Mutating a nanobody against a Trueperella F-box protein

The target was an F-box protein from Trueperella, possibly a single domain of it.

Target sequence: MATRSEILQAIRELAFLDPTSLLKAAQTSADWLTAAWDDVLPKDATMAEIISAGRTLHAEHPSWEIRAGDVAHQIRVSRREKEDAKRRQAGYYSTLPPESRDGCVPMPAGWKQDLLNKINRKENSNE

Starting nanobody, numbered sequentially along the chain: EVQLVESGGGLVQAGGSLRLSCVASGITLSDNILAWYRQPPGNERDWVATIRSDDTRYADSVKGRFTVSRDNAKNTLYLQMNSLEPEDTATYYCWDFDTLIWGQGTLVTVSS

In silico complex, binder last:
């Protein structure tokens, strides 16, 4: 969970990438800006997550202003992508037929959703 | 006491060049985010250029004409302005993110 000081440090790292909006806002009041970001960001967000999300947004959309709401959304997206990667790396597919190996026999409908449902149920029980 | 002092402004003909300096005292300019802003007469302050370490960024209106740089040994930020146009007429300020300090500004006037 990022402190107000850590949120300001994250803003410093991202402001260099958005000098027309974010850097200018920091000039007006760094304290106000930090408080506004604290209000919008996920309460358990870390400084590393905030910086990484802002850099991802800038790399994909160089002309966009870096806004707290977009960063918050990107954190949620990035968390979801990491969970998906862990499931793939954990070898869940080692017990299922490869999708491309049965070119004559397609995979049953809904197999991916069934797997996701099991994972989501497990997440609700705190792993 | 932390200070930023701009210099190098003056009157120049369109197409001409100037180099602005911003000398820092009371702090060491190393990995600070440093920026140049300008305020045209009767208008708001607009961003011009930003530097952090060796990374630079420029407003679209000055890309290719202005170059920001720094000399750590002299604790000085520079703005090289080439191909100046009357629209570049403004008071130019340097600014430091870490201290939130502005310089007092240096006037640049570009005549047609």
């Amino acid at each position: 969970m990022a402190t107000r000081s850590e949120i300001l440090q994250a803003i410093r790292e991202l402001a260099f990438l958005d000098p027309t909006s974010l850097l200018k806002a920091a000039q007006t009041s760094a304290d106000w800006l930090t408080a506004a970001w604290d209000d919008v960001l996920p309460k358990d967000a870390t400084m590393a997550e905030i910086i990484s999300a802002g850099r991802t947004l800038h790399a994909e959309h160089p002309s966009w202003e870096i806004r707290a709401g977009d960063v918050a959304h990107q954190i949620r997206v990035s968390r979801r992508e990491k969970e998906d990667a862990k499931r793939r790396q954990a070898g869940y597919y080692s017990t299922l037929p490869p999708e491309s190996r049965d070119g004559c026999v397609p995979m049953p409908a809904g197999w991916k959703q069934d797997l996701l449902n099991k994972i989501n149920r497990k997440e609700n029980s705190n792993e | 006491e932390v200070q930023l002092v701009e210099s190098g402004g003056g009157l120049v003909q369109a197409g001409g060049s100037l180099r602005l300096s911003c000398v820092a005292s009371g702090i060491t300019l190393s990995d600070n985010i440093l920026a140049w802003y300008r305020q045209p007469p009767g208008n708001e302050r607009d961003w011009v250029a930003t530097i952090r370490s060796d990374d630079t960024r420029y407003a679209d209106s000055v890309k290719g004409r202005f170059t920001v740089s720094r000399d750590n040994a002299k604790n000085t930020l520079y703005l090289q302005m080439n191909s100046l146009e009357p629209e570049d007429t403004a008071t130019y300020y340097c600014w430091d993110f870490d201290t939130l300090i502005w310089g007092q500004g240096t006037l640049v006037t570009v005549s047609s």

All structures and binding outcomes here were predicted by computation, and none was measured in an experiment.

Variant 1. The T50I+S53D+L100M mutations boosted predicted affinity over the starting nanobody, which had no reliable pose on the target. In CDR2, the new Ile50 lay against target Phe16 and Pro19, while Asp53 made no lasting contact. In CDR3, Met100 rested on target Ala26. Trading polar threonine for isoleucine plausibly suited the nonpolar rings it faced, although no mutation could be credited alone. This variant became the parent sequence.

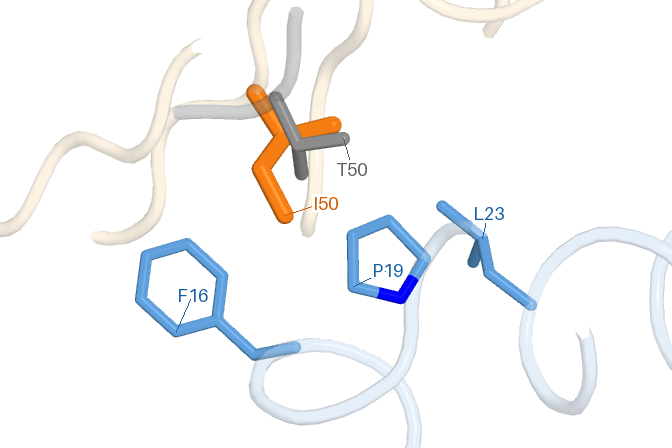
T50I is shown near target Phe16, Pro19 and Leu23, with the old side chain gray, the new one orange and target residues blue. Here and below, any dashes link polar atoms that lie close in one sampled model; the discussion ignores those that don't recur across predictions.

Variant 2. Modeling suggested that, upon D55Y, the binder lost much of its affinity. Binder Asp55 had leaned on target Phe16, and with tyrosine there no convincing complex formed. Although aromatic rings often pair well, this CDR2 site may have lacked room for one. The parent sequence was kept.

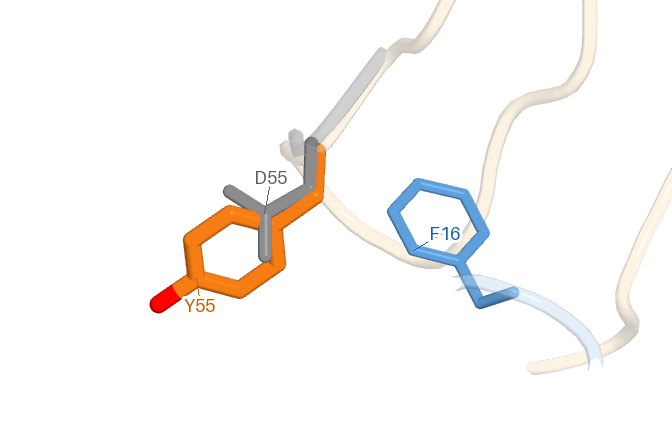
D55Y is laid onto the parent's pose beside target Phe16.

Variant 3. With R57Y in place, the target was predicted to be engaged far worse than by the parent sequence. Arg57, in CDR2, had hydrogen-bonded to the backbone of target Phe16 and lain along Phe16 and Leu17. The variant had no dependable pose, perhaps because a rigid ring could not reproduce arginine's flexible reach to that backbone.

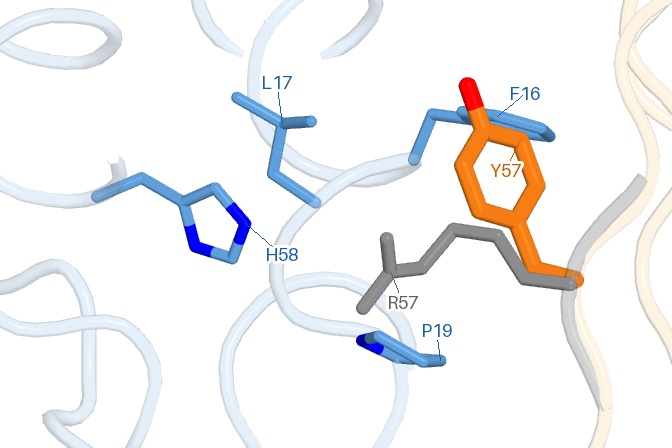
R57Y is laid onto the parent's pose near target Phe16, Leu17, Pro19 and His58.

Variant 4. I50T+R52K+D55G was expected to weaken the complex greatly. All the replaced binder residues had touched target Phe16. Ile50 had also met target Pro19, and Arg52 had held target Glu13 through a salt bridge and a backbone hydrogen bond. No clear binding mode remained. Lost nonpolar surface at position 50 or a looser loop with glycine could have contributed, but the effects were not separable.

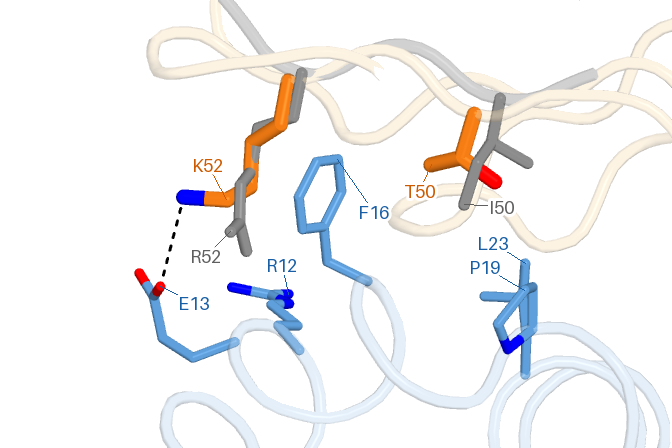
R52K and I50T are shown with target Arg12, Glu13, Phe16 and Pro19.

Variant 5. Against the parent sequence, R57H was predicted to make the nanobody a far poorer binder. The contacts of binder Arg57 with target Phe16 and Leu17 gave way to an uncertain placement. Histidine can donate a hydrogen bond, but it was probably too short to deliver one to the same backbone.

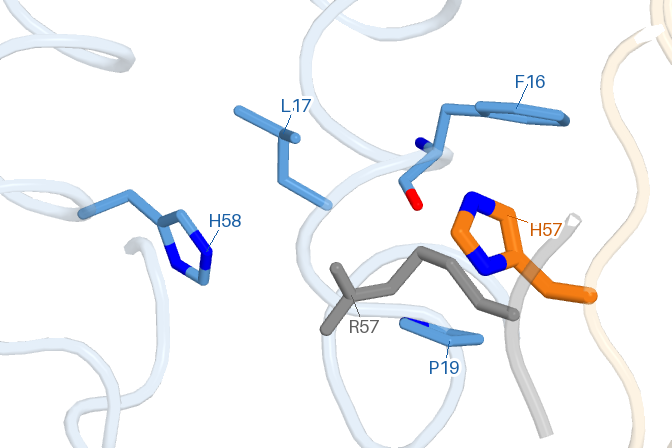
R57H is shown with target Phe16, Leu17, Pro19 and His58.

Variant 6. The T56M+R57T+F97Q mutations severely compromised predicted affinity. Binder Thr56 had only grazed target Phe16, whereas Arg57 had bonded to its backbone, and Phe97 in CDR3 had nestled against target Arg12, Leu23 and Ala26. The variant could not be placed reliably, possibly because both loops gave up substantial contacts at once.

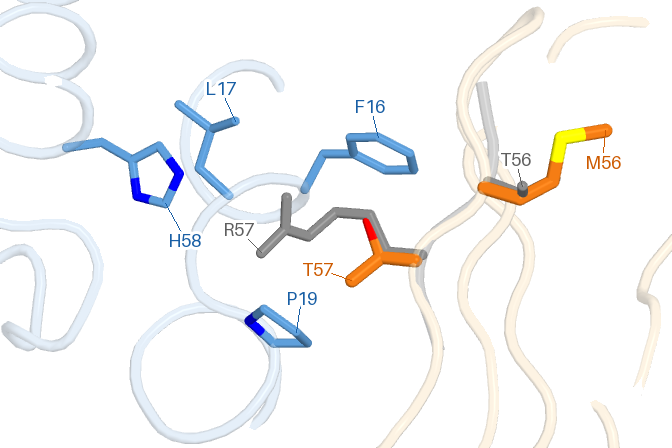
R57T and T56M are laid onto the parent's pose near target Phe16, Leu17 and Pro19.

Variant 7. Modeling suggested that, upon R52K+D55G+D98Y, affinity fell sharply. In the parent sequence, Arg52 had paired with target Glu13, Asp55 had touched target Phe16, and Asp98 had formed a salt bridge with target Arg12. No credible pose survived. Lysine preserved a charge while tyrosine removed one, making D98Y a reasonable but unproven suspect.

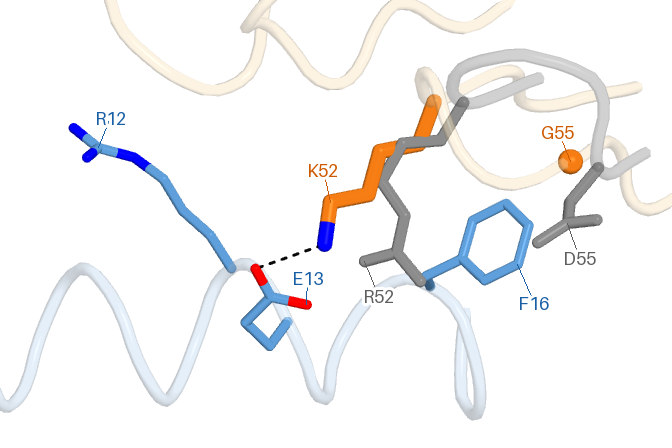
R52K and D55G are shown with target Arg12, Glu13 and Phe16.

Variant 8. With R52E+T56D+F97Y in place, modeled binding was far worse than with the parent sequence. An acid replaced the binder arginine that had paired with target Glu13, another arrived near target Phe16, and binder residue 97 gained a hydroxyl near target Leu23 and Ala26. Either charge repulsion or burial of a polar group might explain why no settled pose emerged.

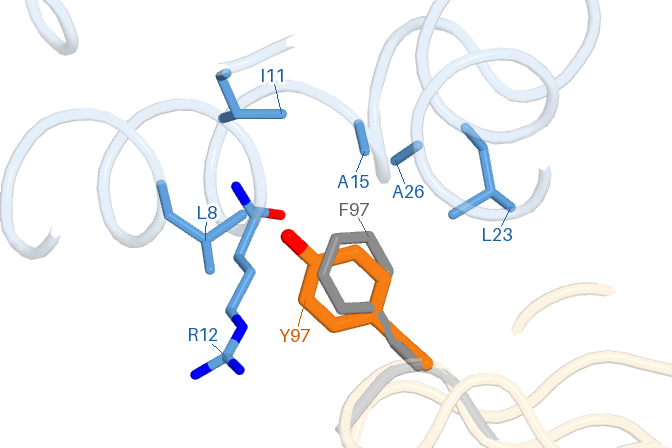
F97Y is laid onto the parent's pose among target Leu8, Arg12, Leu23 and Ala26.

Variant 9. W95Y was expected to weaken the complex substantially. Trp95, in CDR3, had lain across target Leu23 and Gln27, and the tyrosine variant had no well-defined position. Aromatic character alone seemed insufficient, and the broader surface of tryptophan may have been needed to span these residues.

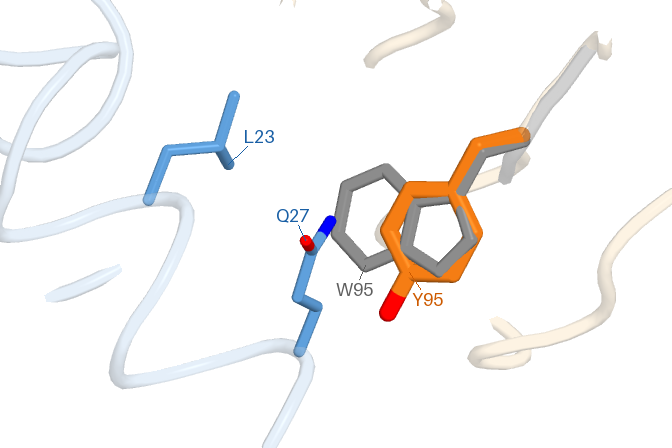
W95Y is laid onto the parent's pose beside target Leu23 and Gln27.

Variant 10. Against the parent sequence, R52Y was predicted to leave a much poorer binder. Binder Arg52 had combined packing against target Phe16 with a salt bridge to Glu13. Tyrosine offered a ring but no positive charge, a likely reason that the nanobody no longer docked convincingly.

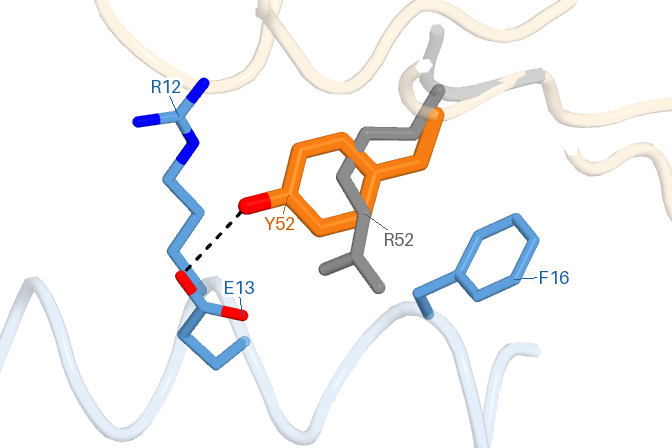
R52Y is shown with target Arg12, Glu13 and Phe16.

Variant 11. The I50F+R52S+T56V mutations greatly reduced predicted affinity, and the pose became uncertain. Serine could not replace the salt bridge from binder Arg52 to target Glu13, and phenylalanine may have crowded the spot where Ile50 met target Phe16 and Pro19. Binder Thr56 had little contact to lose, though its share of the effect was unknown.

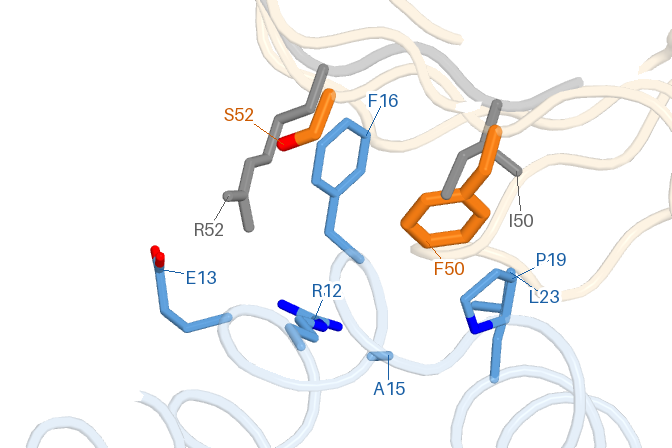
I50F and R52S are laid onto the parent's pose near target Glu13, Phe16 and Pro19.

Variant 12. Modeling suggested that, upon I33F, the binder gained a great deal of affinity. Ile33, in CDR1, had touched target Arg12 and Phe16. Phe33 kept both and also reached target Ala15 and Leu23, so the larger ring appeared to fill a nonpolar space between helices. Nearby, binder Arg52 gained a hydrogen bond to the backbone of target Arg12, while also coming close to that residue's positive charge. This variant became the parent sequence.

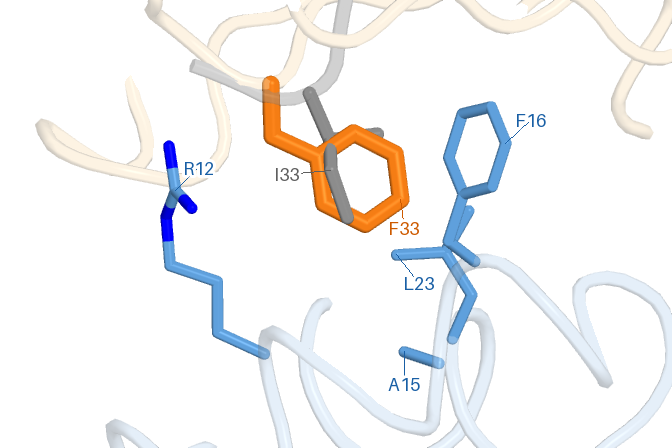
I33F is shown with target Arg12, Ala15, Phe16 and Leu23.

Variant 13. With I51V in place, the target was predicted to be engaged worse than by the new parent sequence. Binder residue 51 only brushed target Phe16 in either form, and binder Arg57 even gained a hydrogen bond to the backbone of target Leu17. The contacts did not explain the loss, and Ile51 stayed.

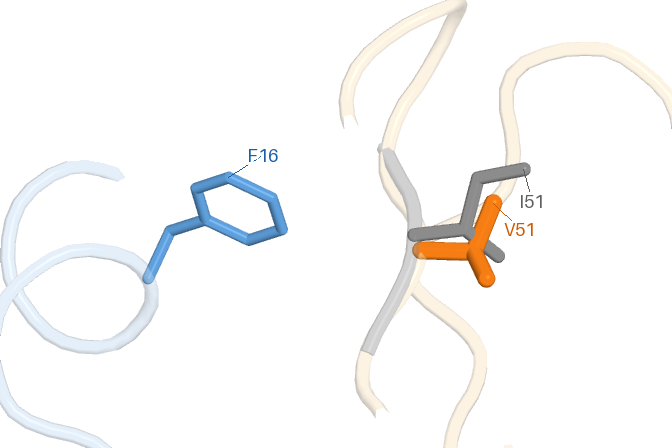
I51V is shown beside target Phe16.

Variant 14. R52K was expected to strengthen the complex. Binder Lys52 kept the salt bridge to target Glu13 and the packing against Phe16. It gave up arginine's hydrogen bonds to the backbone of target Arg12 and Glu13, but also escaped the close approach to Arg12's charge. Relief of that repulsion may have outweighed the lost bonds. This cast suspicion on the accompanying mutations in variants 4 and 7, although those variants also lacked Phe33. R52K joined the parent sequence.

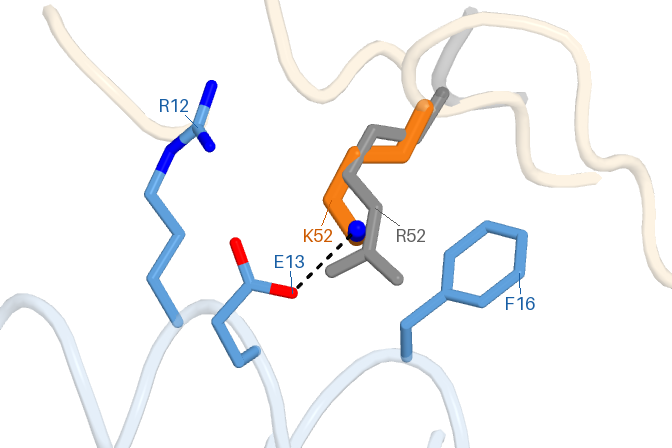
R52K is shown with target Arg12, Glu13 and Phe16.

Variant 15. Against the parent sequence, D55S was predicted to leave binding about the same. Binder Ser55 rested on target Phe16, as aspartate had. Read alongside D55Y, this suggested that compact size mattered more here than negative charge. The parent sequence kept Asp55.

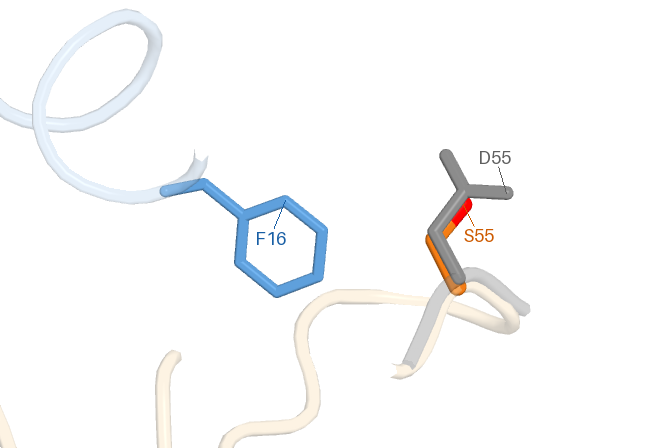
D55S is shown beside target Phe16.

Variant 16. The D31R+I50Y+K52Y mutations badly compromised predicted affinity, leaving no trustworthy pose. Binder Asp31 had hydrogen-bonded through its backbone to target Arg12, so arginine there may have introduced repulsion. The tyrosines added bulk where Ile50 had met target Phe16 and Pro19 and removed the charge that paired with target Glu13. Any of these could have contributed.

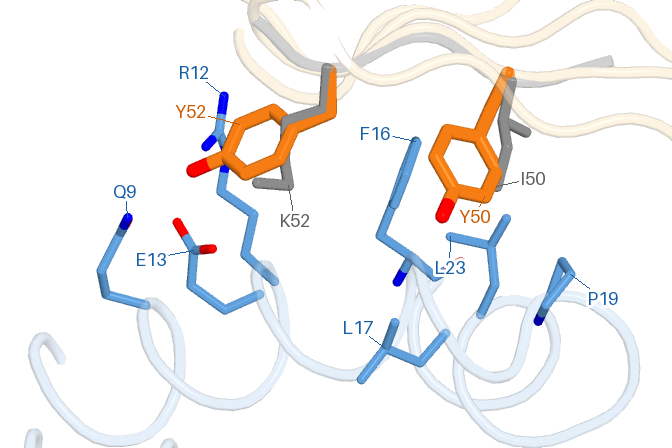
I50Y and K52Y are laid onto the parent's pose near target Arg12, Glu13, Phe16 and Pro19.

Variant 17. Modeling suggested that, upon I50F+D55K+D98I, the binder suffered a large loss of affinity. Binder Ile50 and Asp55, both against target Phe16, became larger residues, and isoleucine could not keep Asp98's salt bridge to target Arg12. Crowding, the lost charge pair or both might account for the lack of a defined complex.

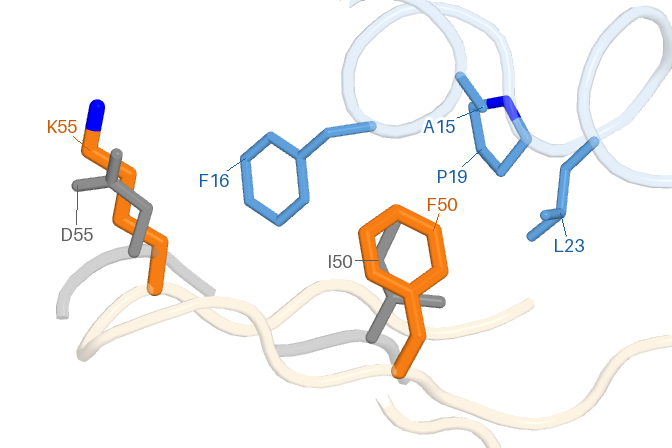
I50F and D55K are shown with target Ala15, Phe16, Pro19 and Leu23.

Variant 18. With D55P+F97V+D98T in place, predicted binding fell far below that of the parent sequence. Binder Phe97 had contacted target Leu8, Arg12, Leu23 and Ala26, a surface probably too wide for valine. Threonine lacked Asp98's charge for target Arg12, and proline may have distorted CDR2 beside target Phe16. The pose was unreliable, and no single cause could be assigned.

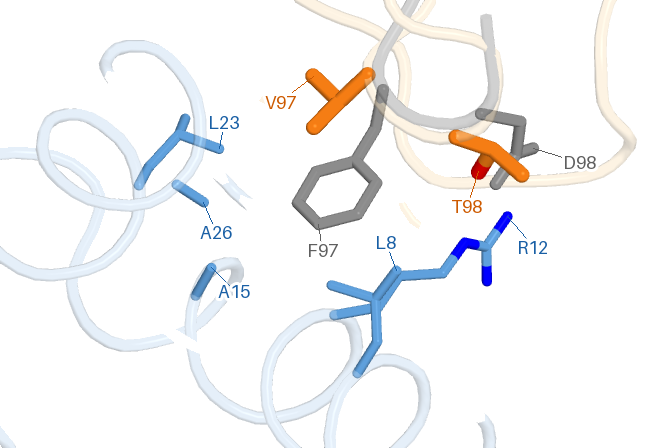
F97V and D98T are laid onto the parent's pose near target Leu8, Arg12, Leu23 and Ala26.

Variant 19. R57I was expected to weaken the complex severely. Isoleucine offered nonpolar surface for target Phe16 and Leu17, but its side chain could not make binder Arg57's hydrogen bond, and no firm pose was found. As with tyrosine and histidine, the result suggested that this position needed both reach and a hydrogen-bond donor.

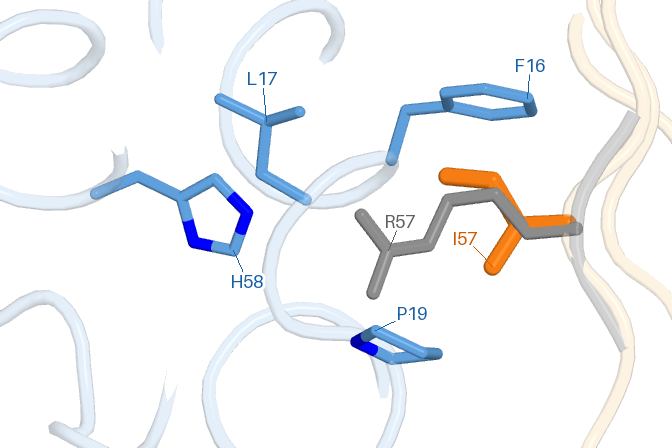
R57I is laid onto the parent's pose near target Phe16, Leu17, Pro19 and His58.

The best design was variant 14, which carried I33F+T50I+R52K+S53D+L100M. It had a confidently modeled interface and was predicted to bind far better than the starting nanobody.

Final sequence: EVQLVESGGGLVQAGGSLRLSCVASGITLSDNFLAWYRQPPGNERDWVAIIKDDDTRYADSVKGRFTVSRDNAKNTLYLQMNSLEPEDTATYYCWDFDTMIWGQGTLVTVSS

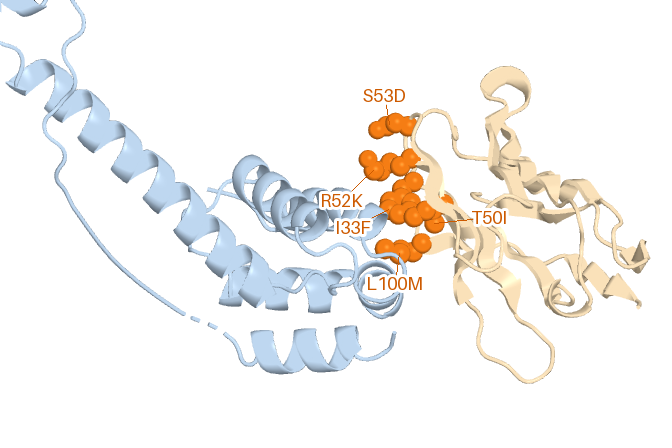
The final complex is shown with the target pale blue, the binder pale orange and the side chains that differ from the start as orange spheres.

The predictions favored a binder that surrounded target Phe16 and covered the neighboring nonpolar surface around Leu23. Phenylalanine at binder position 33 gave the clearest gain from a single mutation, and tryptophan was preferred to tyrosine at 95. Binder Ile50 and Phe97 extended this packing, although they were only changed alongside other mutations.

Around that core, the predictions favored arginine at binder position 57 to reach the backbone of target Phe16, lysine at 52 to pair with target Glu13, and a compact aspartate or serine at 55. Target Arg12 was met by binder Asp98 and the backbone of Asp31, neither tested alone. Framework residues also took part but were never varied: Tyr37 and Trp102 met target Gln27, Glu44 paired with target Lys24, and Trp47 contacted target Pro19 and Thr20.

The predictions argued against replacing binder Arg57, removing the positive charge at 52, putting a bulky ring at 55 or shortening Ile51. On the weaker evidence of combined mutations, they also disfavored aromatic residues at 50, smaller or more polar residues at 97, and loss of the acid at 98.